Minibinder variants against a Bacillota LURP-one-related family protein

The target was a LURP-one-related family protein from Bacillota, or possibly one domain of it.

Target sequence: MTLYLQEELFSLDHFDIWDEDGNVKYQVERELFQFGRKLVVVDMQGREVCFVQHIPFSIPCAYELAVPGGSVRLDRQFSFFTQQYSIDQLGWEVSESFWNLDFSIIQAGRTVATIEKAFPAFHDRYRLEIADPKDELTALCVVLAIDVEAERHN

Starting binder sequence: MSEREKEFEEEFKKRAIEVFENWKEVFKKYGFDKDEIEELEEIVEELVESEDGDYDEFDDKFEKFLYEFLKSMPPEEVNELLEELRERV

Here is the predicted structure of the unmutated complex.
């Protein structure tokens, strides 16, 4: 299944998430008051379906991913050359990929999801390909956490 | 703007000081000298004294300094140090 995301366009407070048919499936809202930056994902009925929050005082940076079924922890791995993350509770590994892929999420040698820039002439958009629909929200939250990390270095 | 927001910010700053005090013993254990610990402490003090509480800028400065020291350490010790920091939050 496929989701499309915008990066920062005009507002740091709101992002739309589109399905492959071009319909808005989720909206992401930034909570500006929170230390540690929090992104809340809502469906089109206004229901919160998950959130991503930086865990204060985590080094390397770590994120709580509150998804259906319970919260998991995304840890940035210590690396001088690449950005690497893991969710030990799920056996997920996230790393930058070479060539035309930005990140890949792997579990036990199998691809869970891939994220890459879509339509390079319209930078600030990503295409998220998810192998199993059950992993949709967790994979989305991983991408949102990595996007938060990328903003910190600009 | 609200008093709740100000109270939350003050609790966060107090928490940051407490966490760093716990971390000092870990830094000493892994060979940070007095000057290196003081550099890290100054970064925490900048956060605490900030009116806006720019946590992202604090993270960048603190992590950047810490990583320069970690470059000289064996990977096993880096992992142990990071785990001990995590335990003392």
């Amino acid at each position: 299944m496929t989701l499309y995301l915008q990066e920062e366009l005009f507002s740091l407070d709101h992002f739309d998430i589109w399905d492959e048919d071009g319909n808005v499936k989720y909206q992401v809202e930034r909570e500006l008051f929170q230390f540690g930056r929090k992104l809340v994902v809502v469906d089109m009925q206004g229901r919160e379906v998950c959130f991503v929050q930086h865990i204060p005082f985590s080094i390397p940076c770590a994120y709580e991913l509150a998804v259906p079924g319970g919260s998991v922890r995304l840890d940035r791995q210590f690396s001088f050359f690449t950005q690497q993350y893991s969710i030990d509770q799920l056996g997920w590994e996230v790393s930058e990929s070479f060539w035309n892929l930005d990140f890949s999420i792997i579990q036990a040698g199998r691809t869970v999801a891939t994220i890459e820039k879509a339509f390079p002439a319209f930078h600030d958009r990503y295409r998220l390909e998810i192998a199993d629909p059950k992993d949709e929200l967790t994979a989305l939250c991983v991408v949102l956490a990595i996007d938060v990390e990328a903003e910190r270095h600009n | 703007m609200s008093e709740r927001e100000k109270e939350f910010e003050e609790e966060f700053k107090k928490r940051a000081i407490e966490v760093f005090e716990n971390w000092k013993e870990v830094f000493k254990k892994y060979g940070f000298d007095k000057d290196e610990i003081e550099e890290l402490e100054e970064i925490v003090e900048e956060l605490v004294e900030s009116e806006d509480g720019d946590y992202d800028e604090f993270d960048d400065k603190f992590e950047k300094f810490l990583y320069e020291f970690l470059k000289s350490m064996p990977p096993e010790e880096v992992n142990e140090l990071l785990e001990e920091l995590r335990e003392r939050v």

No experiment stands behind these structures or binding outcomes; all are computed predictions.

Binding was evaluated for A16K, L70R and R86M in the starting binder, which served as the first reference, and the combination was predicted to hurt it badly. No reliable bound structure emerged. Binder A16, in helix 1, had rested against target F57, and L70, in helix 3, against target F78. Both swaps put a long, charged side chain at an aromatic contact, a plausible cause of the loss. R86M removed a positive charge near target R73 from helix 4, but its effect could not be separated.

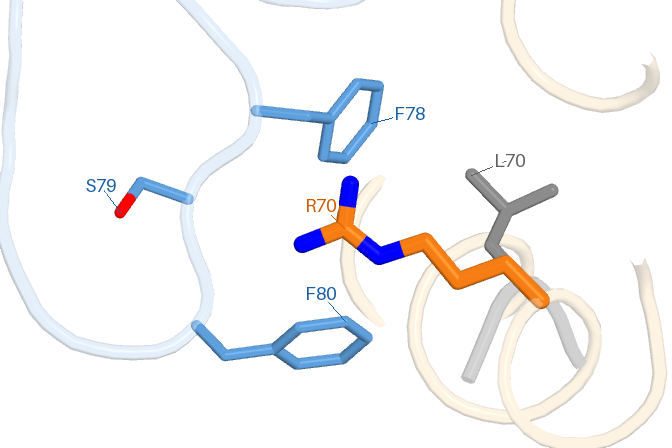
L70R is shown near target F78, S79 and F80, with the old side chain in gray, the new one in orange and target residues in blue. Here and below, any dashes link polar atoms that lie close in one sampled model; the text follows the consensus of the predictions, so the two can differ.

When Y67M and R86D were applied to the binder, predicted binding went down, and the modelled placement became uncertain. The Y67 ring, in helix 3, had lain against target F78 and F80, and flexible methionine may have been a poor substitute for that flat surface. Aspartate at 86 could in principle have attracted target R73, but any such benefit did not rescue the pair.

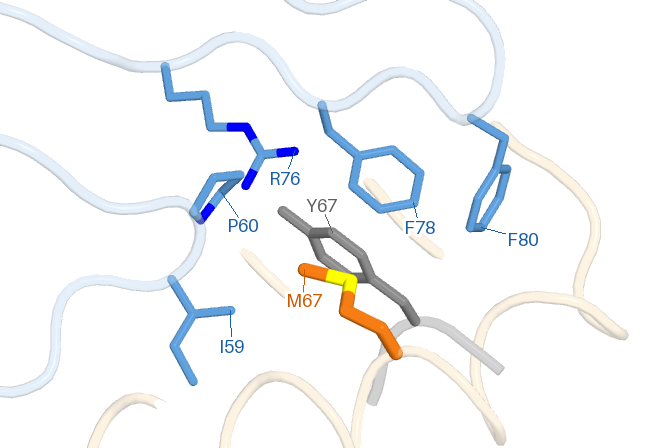
Y67M is shown with target I59, P60, R76, F78 and F80.

With Y55F, L82K and R86H in place, the binder was expected to bind much worse. Its position on the target was unresolved. Binder L82, in helix 4, had nestled among target I59, P60 and F78, a greasy site that would offer lysine's charge little compensation. Y55, in helix 3, had touched target G36 and H54 and hydrogen-bonded to the F57 backbone, and phenylalanine lacks its hydroxyl. Either change, or the histidine near target R73, could have contributed.

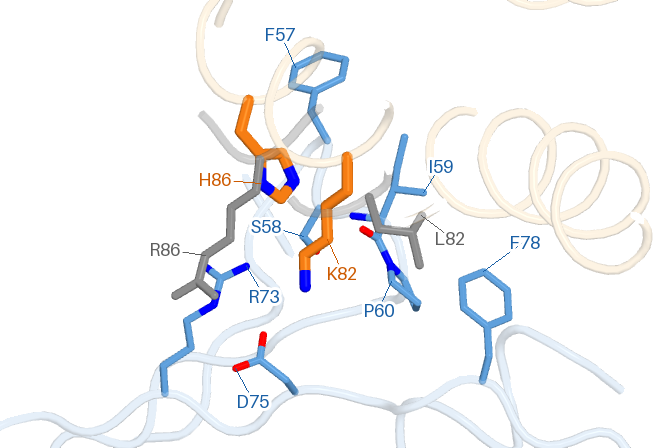
L82K and R86H are shown with target F57, I59, P60, R73 and F78.

The next variant combined E5M and F12I, and the computed verdict was destabilizing for binding. In helix 1, binder E5 had leaned on target F33, and F12 on target P56 and F57. The new contacts could not be read with confidence. Isoleucine kept position 12 hydrophobic, but its shorter, branched shape may have covered those rings less well, although E5M could also have been responsible.

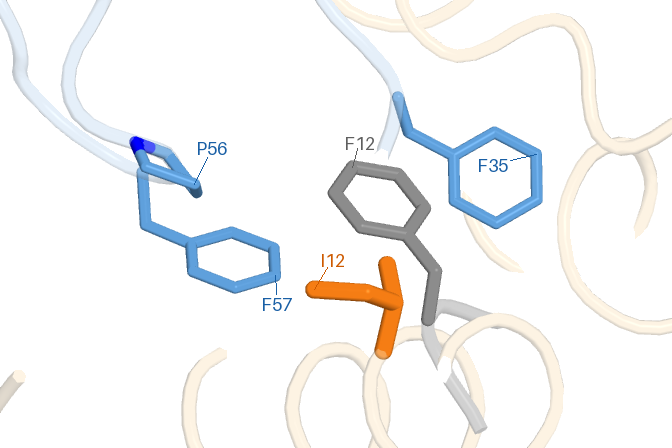
F12I is shown with target F35, P56 and F57.

Binding was evaluated for F12Y with D59E, which together helped it in the prediction. Binder Y12 kept the contact with target F57 and met F35 in place of P56. In helix 3, D59 had touched target H54, whereas E59 lay along P56 and F57 and hydrogen-bonded to the F57 backbone. Glutamate's extra methylene probably supplied the reach for that bond, though neither swap was tested alone. This variant became the reference.

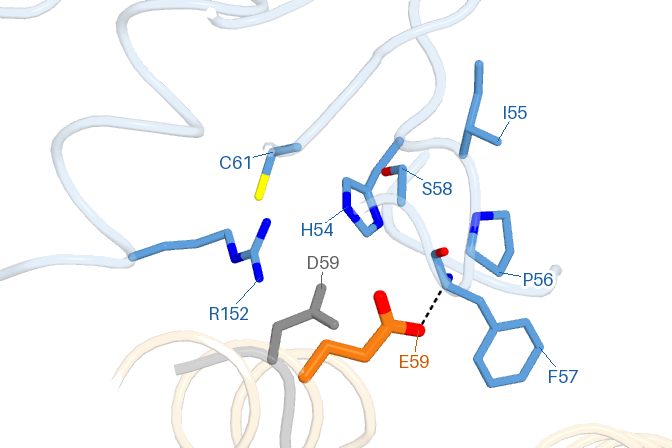
D59E is shown with target H54, P56, F57, S58 and R152.

When L66M and L70R were applied, predicted binding fell steeply and no dependable complex was obtained. These helix 3 leucines had covered target I59 and F78, respectively. Methionine preserved the nonpolar character of position 66, while arginine brought a charge to an aromatic patch. L70R had now appeared in two variants with large losses, making it the likelier culprit without isolating it.

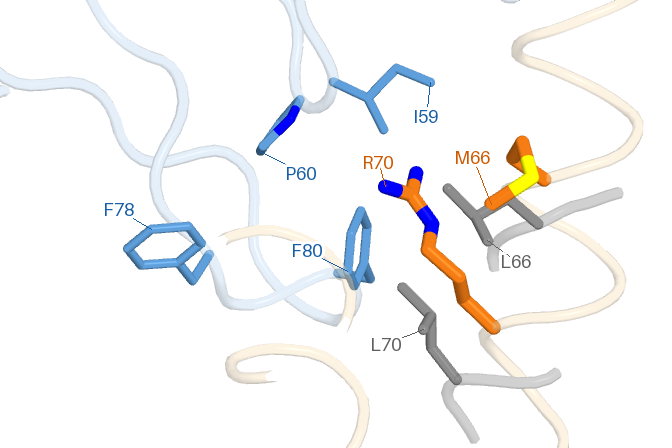
L70R and L66M are shown with target I59, P60, F78 and F80.

With F8Y and L66K in place, the binder was expected to bind far more weakly. The model could not settle on a binding arrangement. Binder F8, in helix 1, had met target F33, and tyrosine kept the ring while adding a hydroxyl. Replacing L66 with lysine was the more drastic change, since holding a charge against target I59 would mean stripping away water without providing a polar partner. The blame remained shared.

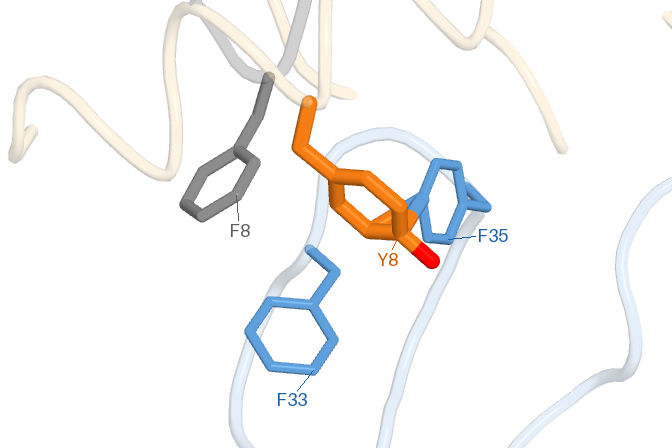
F8Y is shown with target F33 and F35.

For E11K with R86Y, the computed verdict was strongly destabilizing, with no trustworthy pose. Binder E11, in helix 1, had rested against target F35, and R86 had touched target R73 despite their matching charges. Lysine reversed the charge at 11, while tyrosine exchanged a flexible cation for a bulky ring at 86. The earlier contacts did not explain the size of the loss.

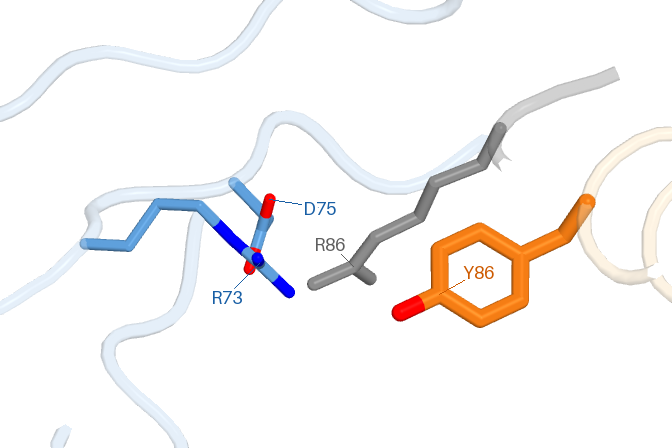
R86Y is shown with target R73 and D75.

Binding was evaluated for Y12F with V78I, which neither helped nor hurt in the prediction. Binder F12 retained target F35 and F57 and added P56. In helix 4, V78 had touched target F78, and the larger I78 reached F80 as well. Elsewhere, binder R86 stopped resting against target R73. The tyrosine hydroxyl seemed dispensable in this setting, although the swaps might have offset each other. The reference was kept.

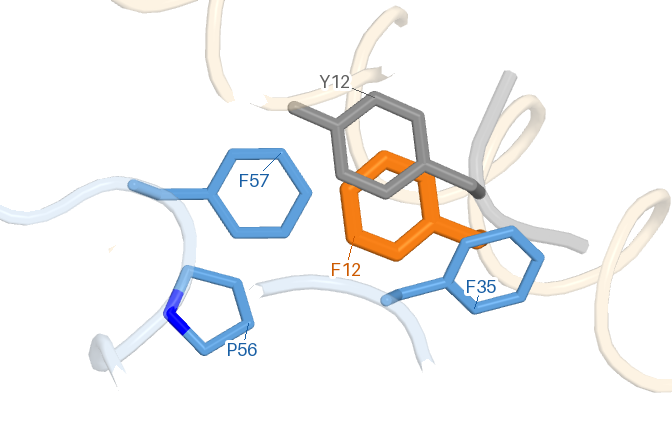
Y12F is shown with target F35, P56 and F57.

When E11N, A16I and E63R were applied, predicted binding dropped sharply, leaving the docking uncertain. Binder E11 had contacted target F35, and the small A16 had sat against F57, where isoleucine may have been too bulky. E63, in helix 3, had only grazed target I59, P60, C61, R76 and H153. An arginine there might have been repelled by R76, but the three effects could not be disentangled.

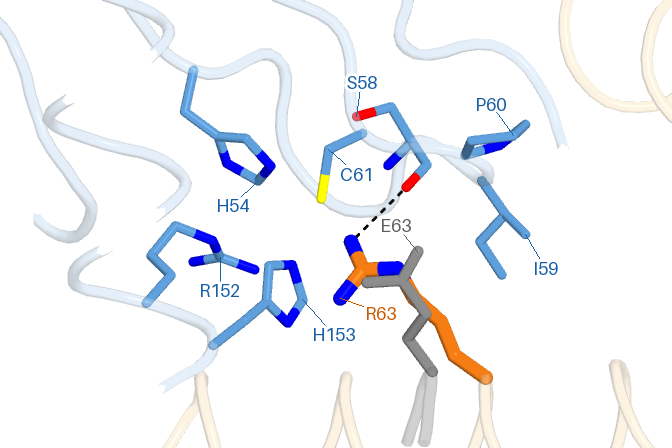
E63R is shown with target I59, P60, C61, R152 and H153.

With E9L and V78I in place, the binder was expected to bind better. Position 9, in helix 1, made no consistent contact with the target as either glutamate or leucine. Binder I78 touched target F78 as valine had, and binder E5 lost its contact with target F33. These contacts did not account for the gain. Leucine's preference for helices or a snugger fit by isoleucine were possibilities only. Both swaps were carried into the new reference.

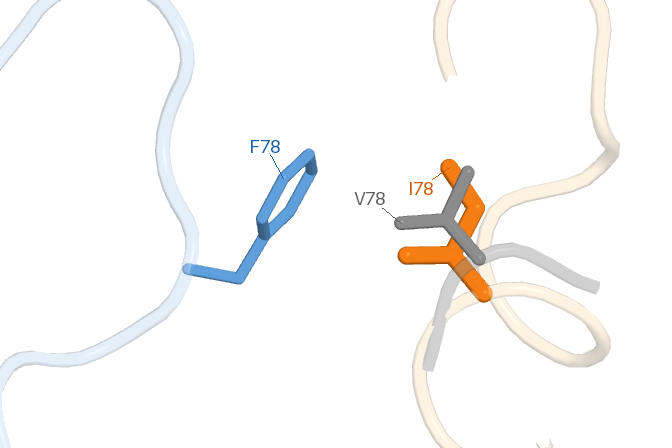
V78I is shown with target F78.

A variant combining V19I, D60E and R86E received a computed verdict of strongly destabilizing. In helix 1, I19 touched target F57 as V19 had, but binder W23 lost that contact, while E5 regained target F33. In helix 3, D60 had formed a salt bridge with target R152, whereas E60 merely lay against R152 and H153. E86 turned the like-charge pairing with target R73 into a salt bridge. That attractive new pair was not enough, perhaps because the larger side chains at 19 and 60 disturbed the fit.

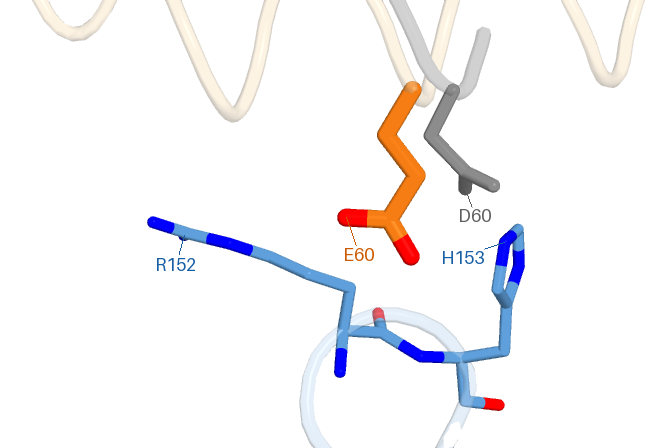
D60E is shown with target R152 and H153.

Binding was evaluated for F58M, E59D and L82M, which were predicted to hurt it severely. No credible bound arrangement was found. Binder F58, in helix 3, had only brushed target F57, though it may have supported the binder's own fold. Shortening E59 plausibly put its hydrogen bond to the target F57 backbone out of reach and reduced contact with P56. Methionine at 82 stayed nonpolar but may have fitted target I59, P60 and F78 less closely than leucine.

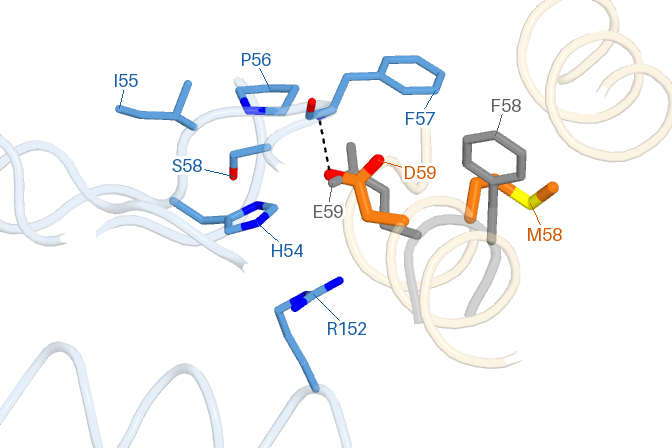
E59D and F58M are shown with target H54, P56, F57, S58 and R152.

When Y12F and K71Q were applied, predicted binding went down. Binder Y12 had touched target F57 in this reference, and F12 reached F35 too. In helix 3, Q71 kept the contact that K71 had made with target F80. Binder E5 recovered target F33, E59 gained a hydrogen bond to target H54, and R86 moved away from target R73. The contacts offered no clear explanation. Because Y12F had been tolerated in an earlier pairing, suspicion leaned toward K71Q, whose amide cannot make lysine's cation–π interaction with a ring.

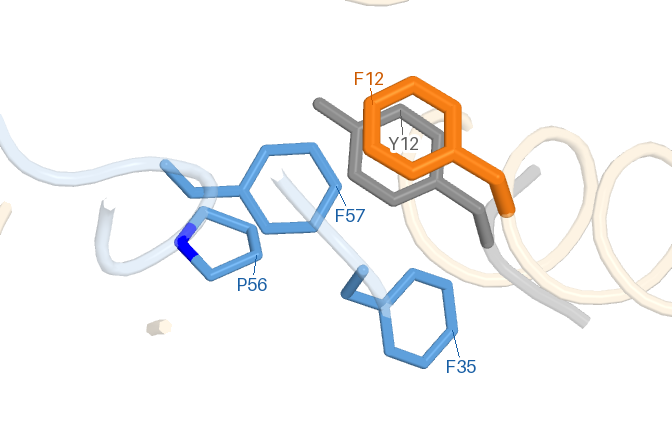
Y12F is shown with target F35, P56 and F57.

With F62M and R86K in place, the binder was expected to bind about the same. In helix 3, F62 had lain against target I59, while M62 had no persistent partner on the target. K86 kept a positive charge near target R73 but no longer rested against it. Binder F58 gained contact with target F57, and E5 with F33, which may have made up for those losses. Neither swap was carried forward.

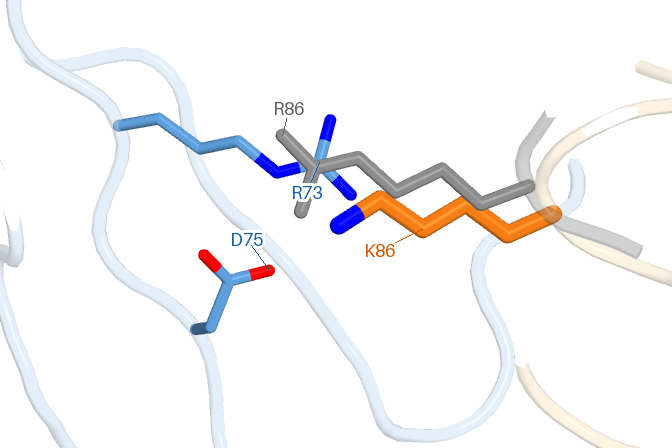
R86K is shown with target R73 and D75.

For E25P, Y55E and E63Q together, the computed verdict was stabilizing. Binder Y55 by then only skimmed target R37, whereas E55 lay against F35 and hydrogen-bonded to the G36 backbone. Q63 stayed in light contact with the target's I59 region, much like E63, and position 25 in helix 1 stayed off the interface. Binder E5 and E11 picked up target F33 and F35, and the salt bridge to target R152 passed from binder D60 to D56. The new backbone bond was a plausible contributor, but no swap was isolated. This variant became the reference.

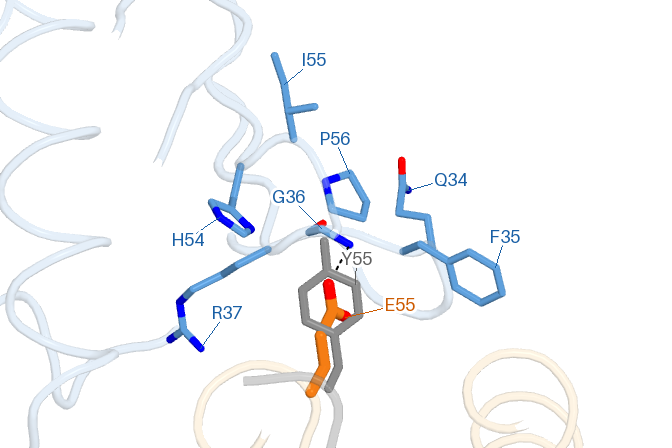
Y55E is shown with target Q34, F35, G36, R37 and H54.

That reference was the best design overall, with a confidently modelled interface and far better predicted binding than the start. It carried E9L, F12Y, E25P, Y55E, D59E, E63Q and V78I.

Final binder sequence: MSEREKEFLEEYKKRAIEVFENWKPVFKKYGFDKDEIEELEEIVEELVESEDGDEDEFEDKFQKFLYEFLKSMPPEEINELLEELRERV

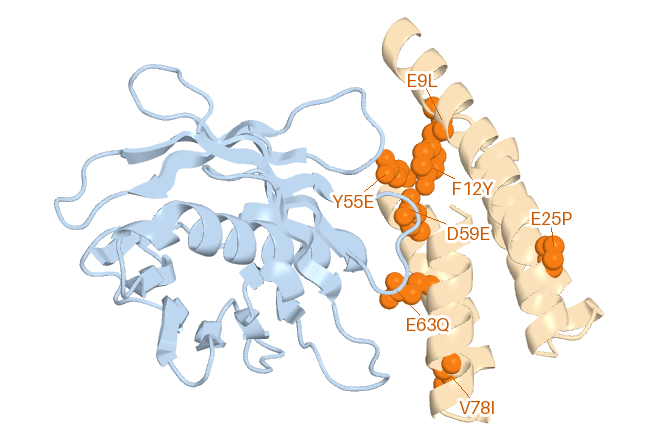
The whole final complex is shown with the target in pale blue, the binder in pale orange and side chains that differ from the start as orange spheres.

The predictions favored a binder that covered the target's hydrophobic loops with closely fitting, largely nonpolar side chains. Target F57 was surrounded by an aromatic residue at binder position 12, a small A16, R15, V19, W23 and V89, while F8 met target F33. Target I59, P60, F78 and F80 were covered by binder L66, Y67, L70, K71, I78 and L82, with F62 apparently more replaceable. The favored polar contacts were glutamates at 55 and 59, reaching the target backbone at G36 and F57, and aspartates at 56 and 60, beside target R37, R152 and H153.

Since every swap was tested in combination, the cautions are inferences. The predictions argued against putting positive charges at binder positions 16, 66, 70 and 82, losing the rings at 12 and 67, or shortening E59. They also gave no support to removing the positive charge at 86 despite its closeness to target R73, as only the variant with lysine there matched its arginine-bearing reference.